Nanobody side chains at the surface of a DUF4258 protein

The starting design is a nanobody modelled against a DUF4258 domain-containing protein from the Microgenomates group, with its CDR loops and part of its framework resting on the target.

Target sequence: MDKNYGGIIWTNHAISRMRDRGIKQSDAWAVWKNPDKSEYSKSKGGWVYERTFGRVTIGVVAKKSENNEWLILSVWSRLR

Starting nanobody: EVQLVESGGGLVQAGGSLRLSCVASGIILDNHWLAWYRQPPGNERDWVATIVDDYTFYADSVKGRFTVSRDNAKNTLYLQMNSLEPEDTATYYCWDYDDDIWGQGTLVTVSS

Here is the predicted structure of the unmutated complex.
């Protein structure tokens, strides 16, 4: 997986989660780029984006760095 | 047994500094998403700072004053708190997102 895929930064943590859960990086990027749902989470200190792809909902936690670069901190999936 | 133990809290005058430590046992924190939270007396637990890889993030109320860091060799998360204000008075907790484990907390009291 590419740490700079799609012009944003992917943490090693997010990459590890995608590998462990069999989530394609291109799908996680699509969630960040064009989510179905977005919400700021106080408990996570960041933006939570979700998008449904057929039977699967994929989510990401994203945060903007001080350098104005987007980072993906974590990725998950669930069945609908 | 798996646990996180915070230390370094105490009473400090406004303008002072404290360094909190969170030591893990039974787990390895390397590559984990780690965070500091605080609970002011009679209030909800609020996010303070996050470290994932080497990226750090801070609540607006602590930016420029607090620094989160980790030492993977010591399996320890740190919070350096400078220019403390009475509003920083709270019980401070470390959280390991990966394992969903909280420490028991360390009390910080900032007097005016």
């Amino acid at each position: 997986m590419d740490k700079n895929y799609g012009g944003i930064i992917w943490t090693n943590h997010a990459i590890s989660r995608m590998r462990d859960r069999g989530i394609k990086q291109s799908d996680a990027w699509a969630v960040w780029k064009n989510p179905d749902k977005s919400e700021y989470s106080k408990s996570k200190g960041g933006w939570v984006y979700e998008r449904t792809f057929g039977r699967v909902t994929i989510g990401v936690v994203a945060k903007k760095s001080e350098n104005n670069e987007w980072l993906i901190l974590s990725v998950w999936s669930r069945l609908r | 047994e798996v646990q996180l133990v915070e230390s370094g809290g105490g009473l400090v005058q406004a303008g002072g500094s404290l360094r909190l430590s969170c030591v893990a046992s039974g787990i390895i924190l390397d590559n984990h998403w780690l965070a500091w939270y605080r609970q002011p007396p009679g209030n909800e637990r609020d996010w303070v700072a996050t470290i994932v890889d080497d990226y750090t993030f801070y609540a607006d109320s602590v930016k420029g004053r607090f620094t989160v860091s980790r030492d993977n060799a010591k399996n320890t998360l740190y919070l350096q708190m400078n220019s403390l204000e009475p509003e920083d008075t709270a019980t401070y907790y470390c959280w390991d997102y990966d394992d969903d484990i909280w420490g028991q907390g360390t009390l910080v009291t900032v007097s005016s």

Numbering is sequential along each chain and follows no antibody scheme. CDR2 lies over target T11, N12, H13, L71 and L73, CDR1 and CDR3 meet around target H13, K44 and S74, and CDR3 also reaches R17. The framework touches target S43, G45 and K63.

All structures and shifts in binding described here are computed, and none has been checked by experiment. Each mutant is made from and compared with the template, the best design up to that point. Changes are always in the nanobody.

What does Y to D at position 55 do? Predicted affinity decreases sharply. In CDR2, Y55 packs against target T11 and L71, whereas the mutant cannot be placed with confidence. A short, charged side chain is probably a poor cover for that largely nonpolar patch.

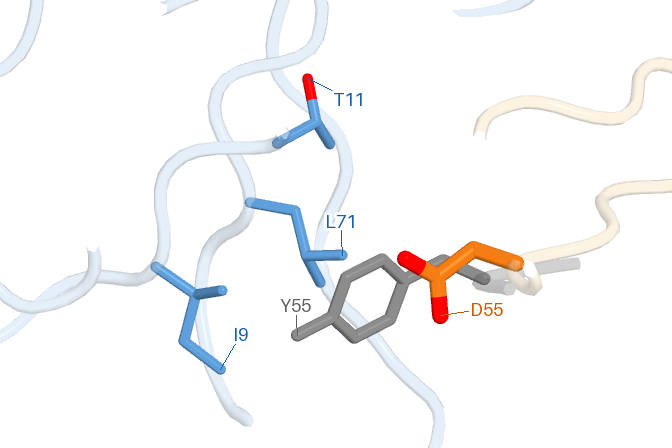
Y to D at position 55 near target I9, T11 and L71, with the old side chain gray, the new one orange and target residues blue. In every panel, a dashed line is a polar contact in that particular model; the text goes by what most predictions agree on, which may be fewer bonds.

How does Y to R at position 55 compare with the template? The predicted effect is negative, and no reliable pose emerges. With either charge faring worse, target T11 and L71 seem to prefer the uncharged ring.

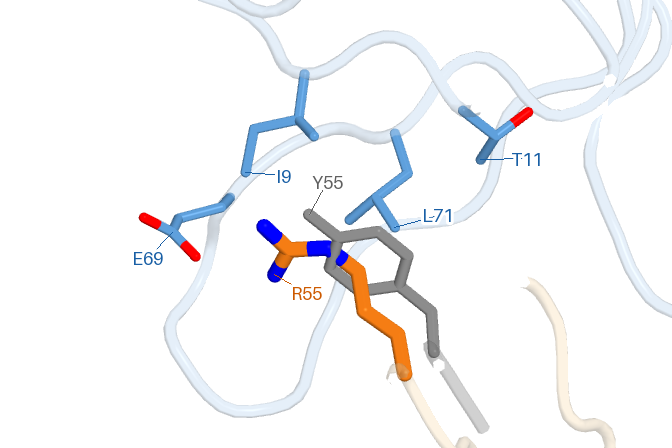
Y to R at position 55, with target I9, T11, E69 and L71.

What follows from W to L at position 33, in CDR1? The change is predicted to be tolerated, with no clear gain. W33 spans target H13, K44, V61, L73 and S74, while leucine reaches only H13. Nanobody Y97 loses its packing on H13, but the backbone of nanobody N31 gains a hydrogen bond to it. The large ring appears dispensable, and the template stays.

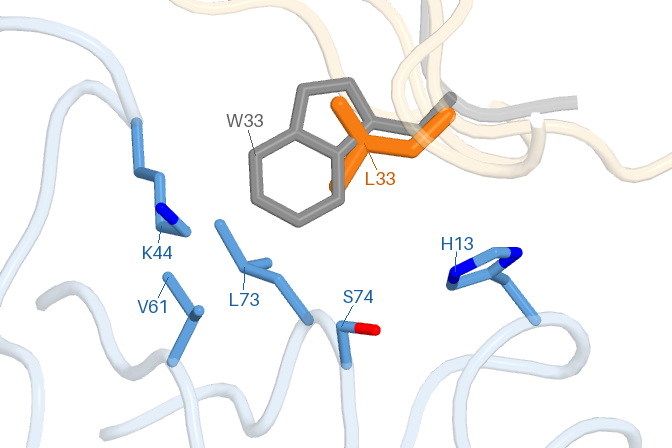
W to L at position 33, with target H13, K44, V61, L73 and S74.

What is the effect of D to T at position 53? Predicted affinity is lower. This CDR2 aspartate sits against target T11 and N12 and hydrogen-bonds to the N12 backbone. The mutant's placement is uncertain, but a carboxylate may suit the exposed backbone near the start of a helix better than a branched threonine does.

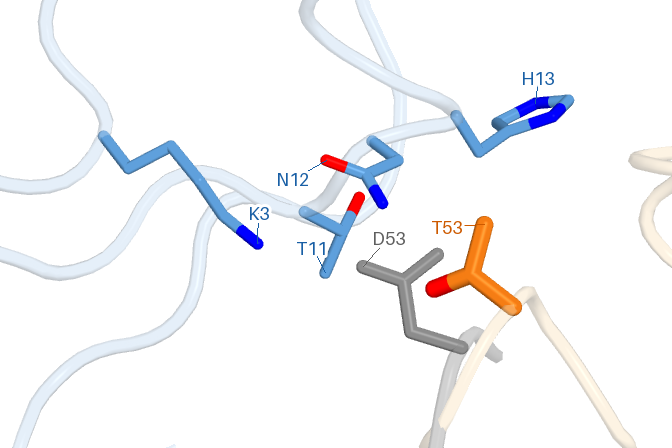
D to T at position 53, with target T11, N12 and H13.

How does W to N at position 33 fare? It is predicted to be damaging, and the model settles on no trustworthy pose. Since leucine is tolerated, lost bulk alone is an unlikely explanation. The amide may fit poorly where tryptophan meets target H13, V61 and L73.

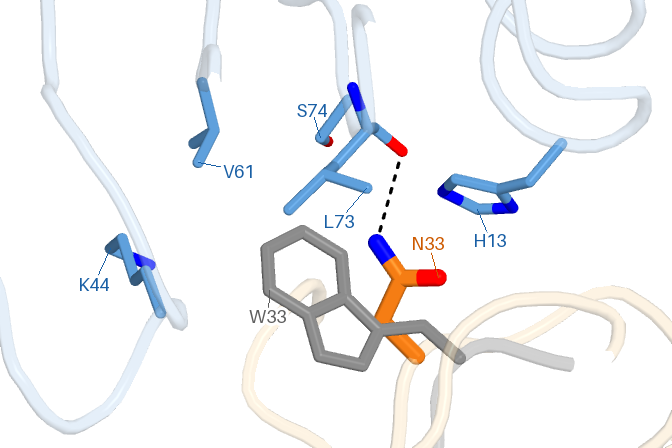
W to N at position 33, with target H13, V61 and L73.

What happens with D to N at position 98, in CDR3? Predicted affinity decreases. D98 packs against and hydrogen-bonds to target H13, and forms a salt bridge with R17. The mutant has no dependable pose. Asparagine keeps the shape but drops the charge, which suggests that the charge matters.

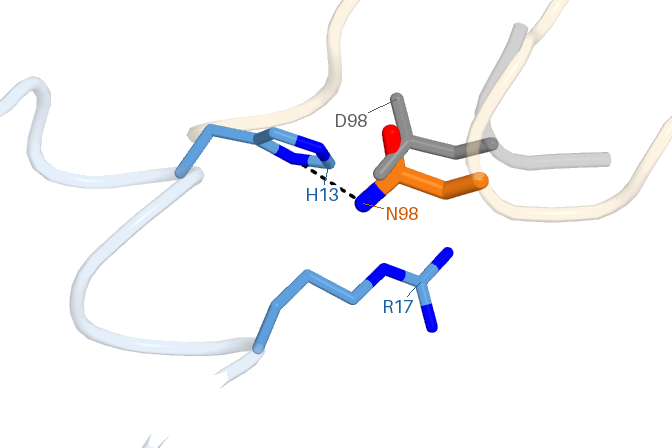
D to N at position 98, with target H13 and R17.

What about D to S at position 30? Predicted affinity is essentially unchanged. Neither side chain at this CDR1 position makes lasting contact with the target, and the loss of packing between nanobody W47 and target K63 has no evident cost. The template keeps D30.

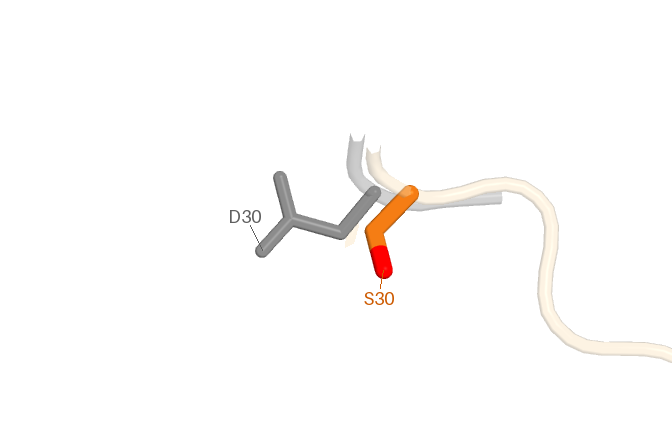
D to S at position 30, with no target residue close enough to be drawn.

Where does V to N at position 52 lead? The predicted effect is strongly negative. V52, in CDR2, nestles against target T11, H13 and L73, and the mutant cannot be positioned reliably. Burying an amide here may cost hydrogen bonds to water that the site cannot replace.

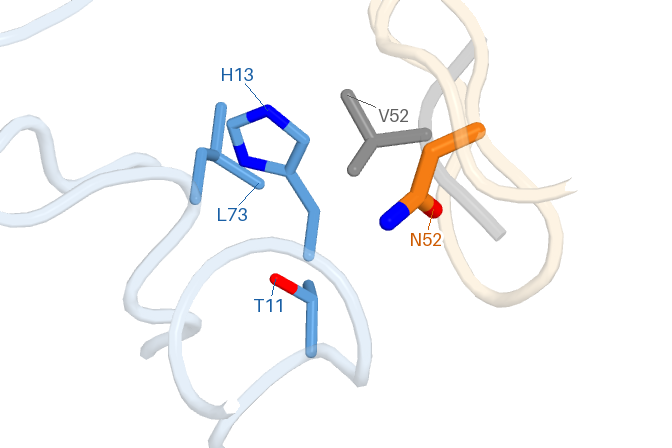
V to N at position 52, laid onto the template's pose, with target T11, H13 and L73.

What comes of F to W at position 57, also in CDR2? Predicted affinity increases greatly. F57 rests on target K63, L71 and L73. Tryptophan keeps L73, lies along target S43, K44 and G45, and hydrogen-bonds to the backbone of K42 and S43. Its broader ring and NH donor plausibly suit this stretch.

Nearby, nanobody W47 trades target K63 for K42 and S43, and nanobody T50 replaces Y37 in bonding to the S43 backbone, while V52 lets go of target T11. This mutant becomes the template.

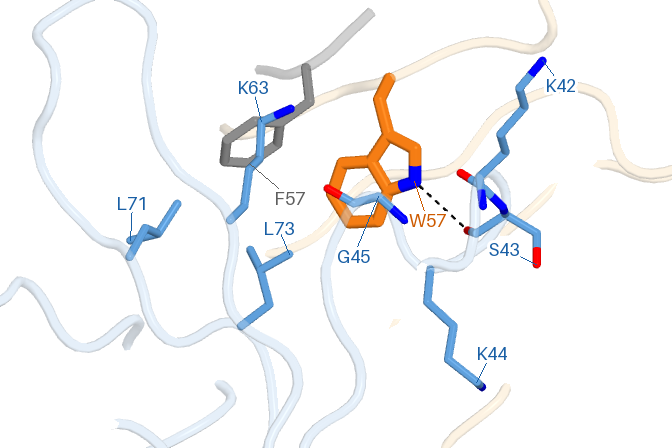
F to W at position 57, with target K42, S43, K44, G45, K63, L71 and L73.

How does Y to E at position 97, in CDR3, affect the design? It is predicted to be advantageous. In this template Y97 only grazes target K44 and S74, whereas glutamate forms a salt bridge with R17, probably a better use of these basic surroundings. The nanobody's N31 backbone bonds to target H13 and its V52 regains T11, although T50 and D98 lose their hydrogen bonds to S43 and H13 respectively. E97 is carried forward.

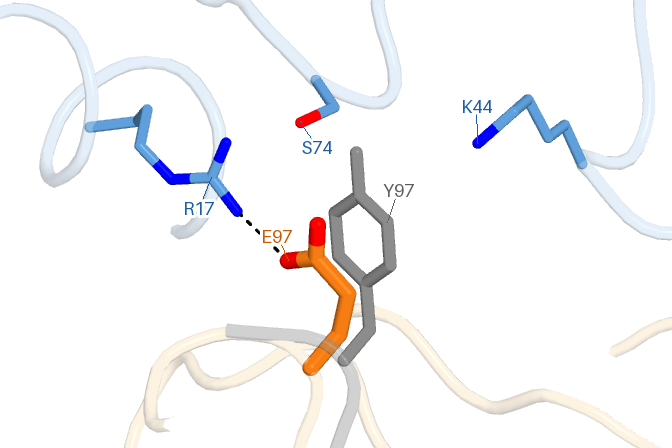
Y to E at position 97, with target R17, K44 and S74.

What results from V to I at position 52? Predicted affinity is much lower. Valine touches target T11 and H13, but isoleucine retains only H13. The extra carbon may not fit among the present neighbours, though the contacts hardly explain so large an effect.

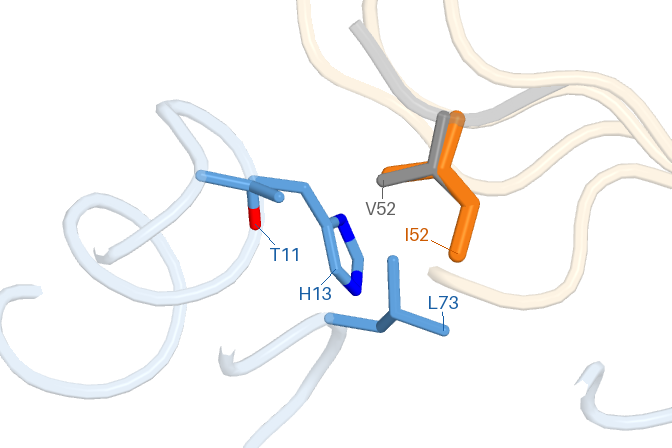
V to I at position 52, with target T11, H13 and L73.

And E to F at position 97? The predicted effect is negative. The salt bridge to target R17 disappears, and phenylalanine finds no stable partner. The surrounding contacts largely revert to their state with Y97, consistent with this position preferring an acid to a ring.

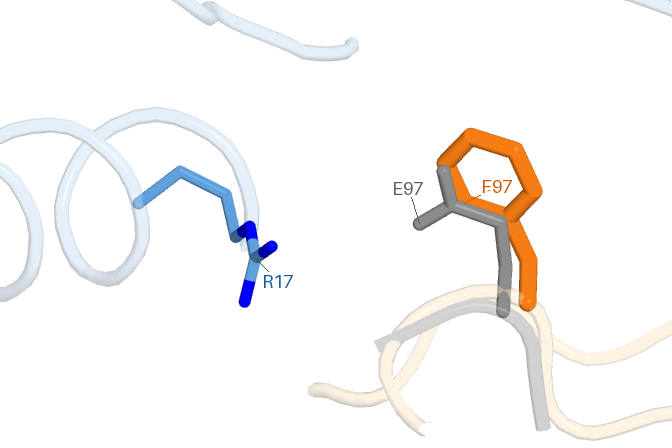
E to F at position 97, with target R17.

What does W to N at position 57 bring? Predicted affinity decreases. Tryptophan bonds to the target S43 backbone and covers S43, K44, G45 and L73. Asparagine bonds to the K42 backbone but packs only on G45, so a hydrogen bond without the broad ring seems insufficient.

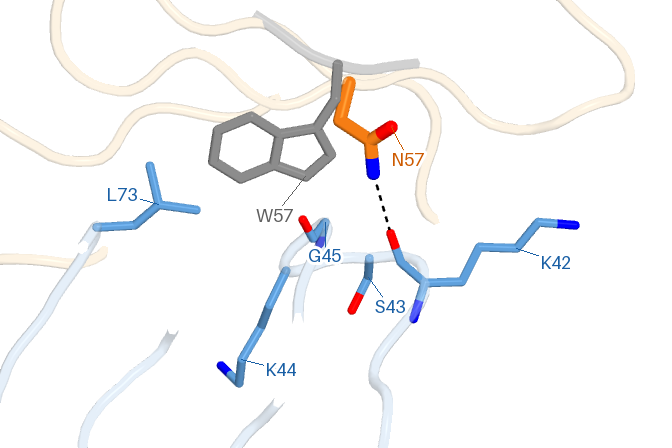
W to N at position 57, with target K42, S43, K44, G45 and L73.

What happens when H to D at position 32, W to Y at 33, Y to E at 55 and W to L at 57 are combined? Together they are predicted to be very damaging. Position 32 still only brushes target H13, and Y33 keeps H13 and S74 while bonding to the K44 backbone. E55 holds target L71 but loses T11, and L57 leaves the S43 to G45 stretch for K63 and L73. Nanobody D60 also loses a salt bridge with target K42. Earlier mutants cast suspicion on positions 55 and 57, but no change is isolated here.

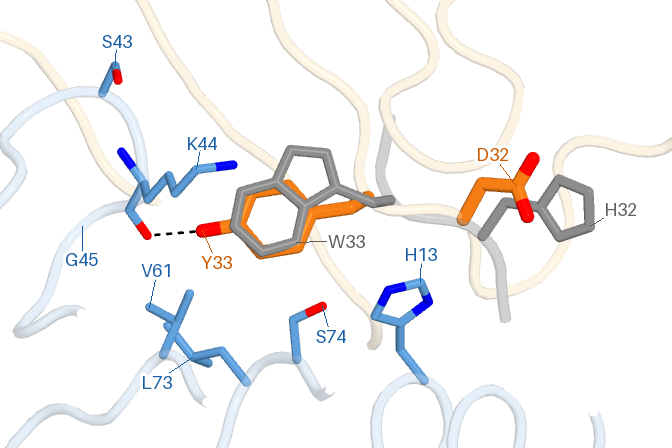
W to Y at position 33 and H to D at 32, with target H13, K44 and S74.

What is the joint effect of H to R at position 32, W to S at 33, T to H at 50 and V to I at 52? Predicted affinity is higher. R32, like histidine, scarcely meets target H13, and S33 keeps H13 while giving up K44 and S74. In CDR2, H50 hydrogen-bonds to the backbone of target S43, which threonine only skimmed, and I52 adds L73 to T11 and H13. Nanobody N31 now bonds to target S16 and the H13 backbone, Y55 gains L73, and E97 switches from R17 to K44.

Isoleucine at 52 is predicted to be damaging alone, so its effect depends on its neighbours. Perhaps the small S33 makes room for it, but credit belongs to the whole set, which becomes the template.

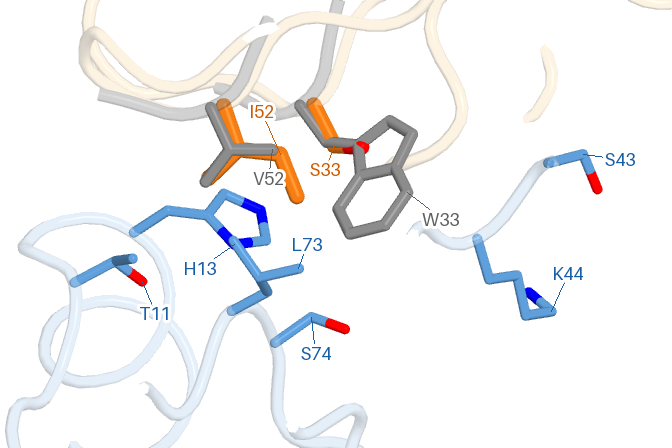
V to I at position 52 and W to S at 33, with target T11, H13, K44 and L73.

How does the design respond to E to W at position 97? Predicted affinity decreases steeply. Tryptophan exchanges the salt bridge with target K44 for packing on K44, V61, S74 and W76. Meanwhile nanobody N31 loses target S16, I52 loses T11 and Y55 loses L73. The new packing apparently cannot repay the lost charge pairing and the disturbance elsewhere.

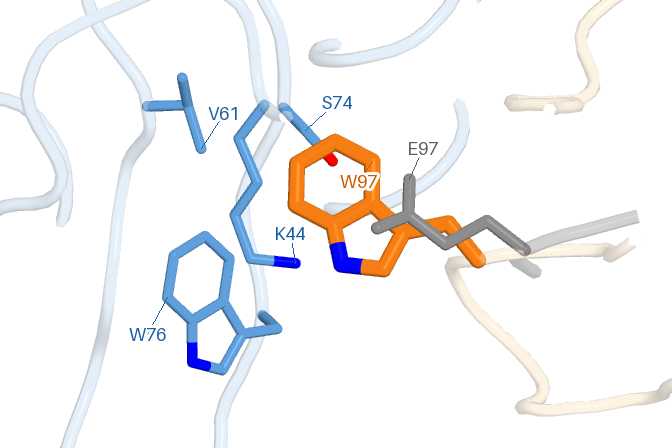
E to W at position 97, with target K44, V61, S74 and W76.

What do N to Y at position 31, S to G at 33, Y to N at 55 and E to L at 97 do together? The predicted effect is heavily negative, and no credible pose is found. The changes remove side chains that bond to target H13 and S16, touch H13, cover T11, L71 and L73, and pair with K44, respectively. Their separate costs are unknown.

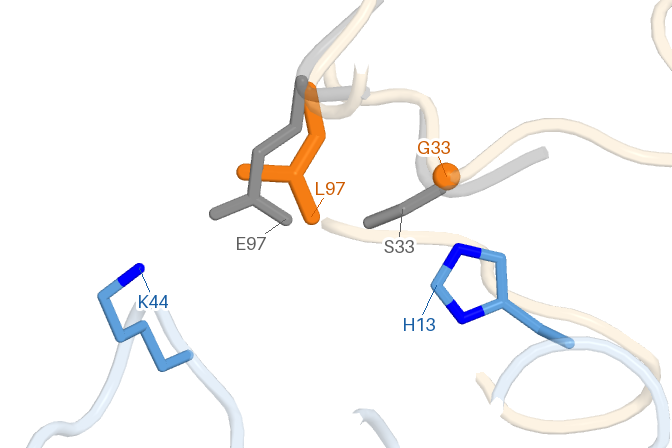
E to L at position 97 and S to G at 33, laid onto the template's pose, with target H13 and K44.

How do S to F at position 33, H to F at 50, E to D at 97 and D to N at 98 fare as a set? Predicted affinity is far lower. The pose shifts, with F33 adding target L73 and F50 swapping the S43 backbone bond for packing on K44, G45 and K63. D97 leaves target K44 to pair with R17 and bond to H13 and S74, while N98 bonds to R17 and R21 without a salt bridge. Nanobody N31 loses its bonds to target H13 and S16, and W47 loses K42. The many new contacts do not explain the result, and only the change at 98 has been tested alone, in an earlier template.

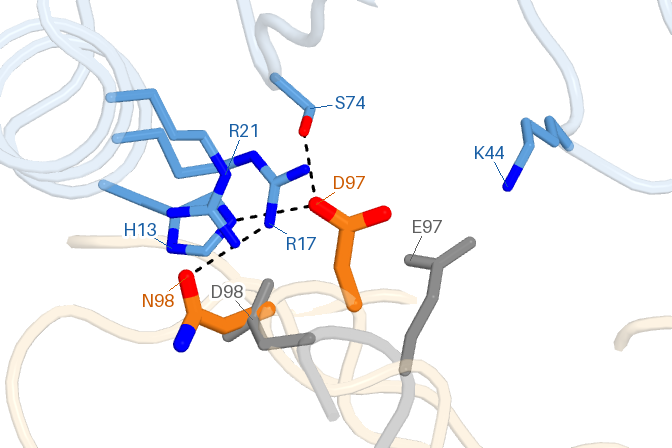
D to N at position 98 and E to D at 97, with target H13, R17, R21, K44 and S74.

What is the outcome of D to R at position 98? It is predicted to be highly damaging, and the pose becomes uncertain. Arginine replaces the acid that engages target H13 and R17 with a positive charge that R17 would likely repel. Together with the asparagine result, this points to a need for negative charge.

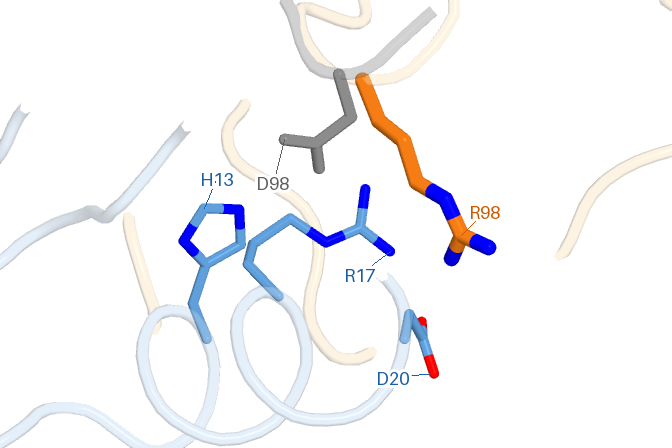
D to R at position 98, laid onto the template's pose, with target H13, R17 and D20.

The best design overall carries H to R at position 32, W to S at 33, T to H at 50, V to I at 52, F to W at 57 and Y to E at 97. Its interface is modelled with confidence, and its predicted affinity is far higher than that of the start.

Final nanobody: EVQLVESGGGLVQAGGSLRLSCVASGIILDNRSLAWYRQPPGNERDWVAHIIDDYTWYADSVKGRFTVSRDNAKNTLYLQMNSLEPEDTATYYCWDEDDDIWGQGTLVTVSS

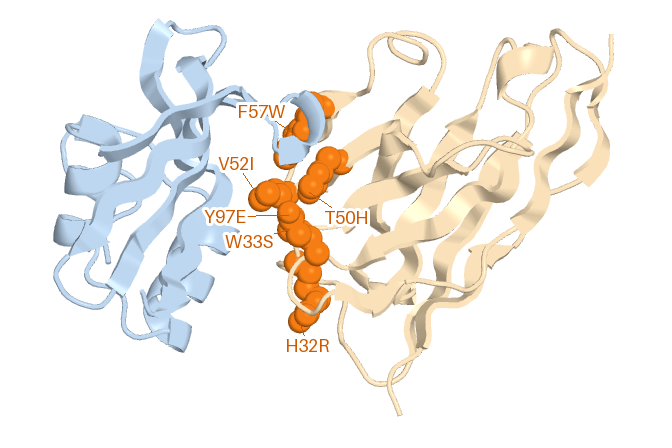
The final complex, with the target pale blue, the nanobody pale orange and side chains that differ from the start as orange spheres.

Against this target, the predictions favor a nonpolar centre flanked by acids and backbone hydrogen bonds. Tryptophan at nanobody position 57 covers target S43 to G45 and L73 and bonds to the backbone, supported by nanobody W47 and H50. Target T11, H13, L71 and L73 suit tyrosine at 55 and an aliphatic residue at 52, with isoleucine favored only alongside the changes at 32, 33 and 50. Position 33 need not be large. Nanobody D53 and N31 bond along target N12, H13 and S16, while D98, E97 and D60 pair with target R17, K44 and K42.

The predictions argue against charge at 55, asparagine at 33, 52 or 57, threonine at 53, aromatic rings at 97 and loss of the acid at 98. They also warn against judging a side chain by how much it touches, or apart from its neighbours.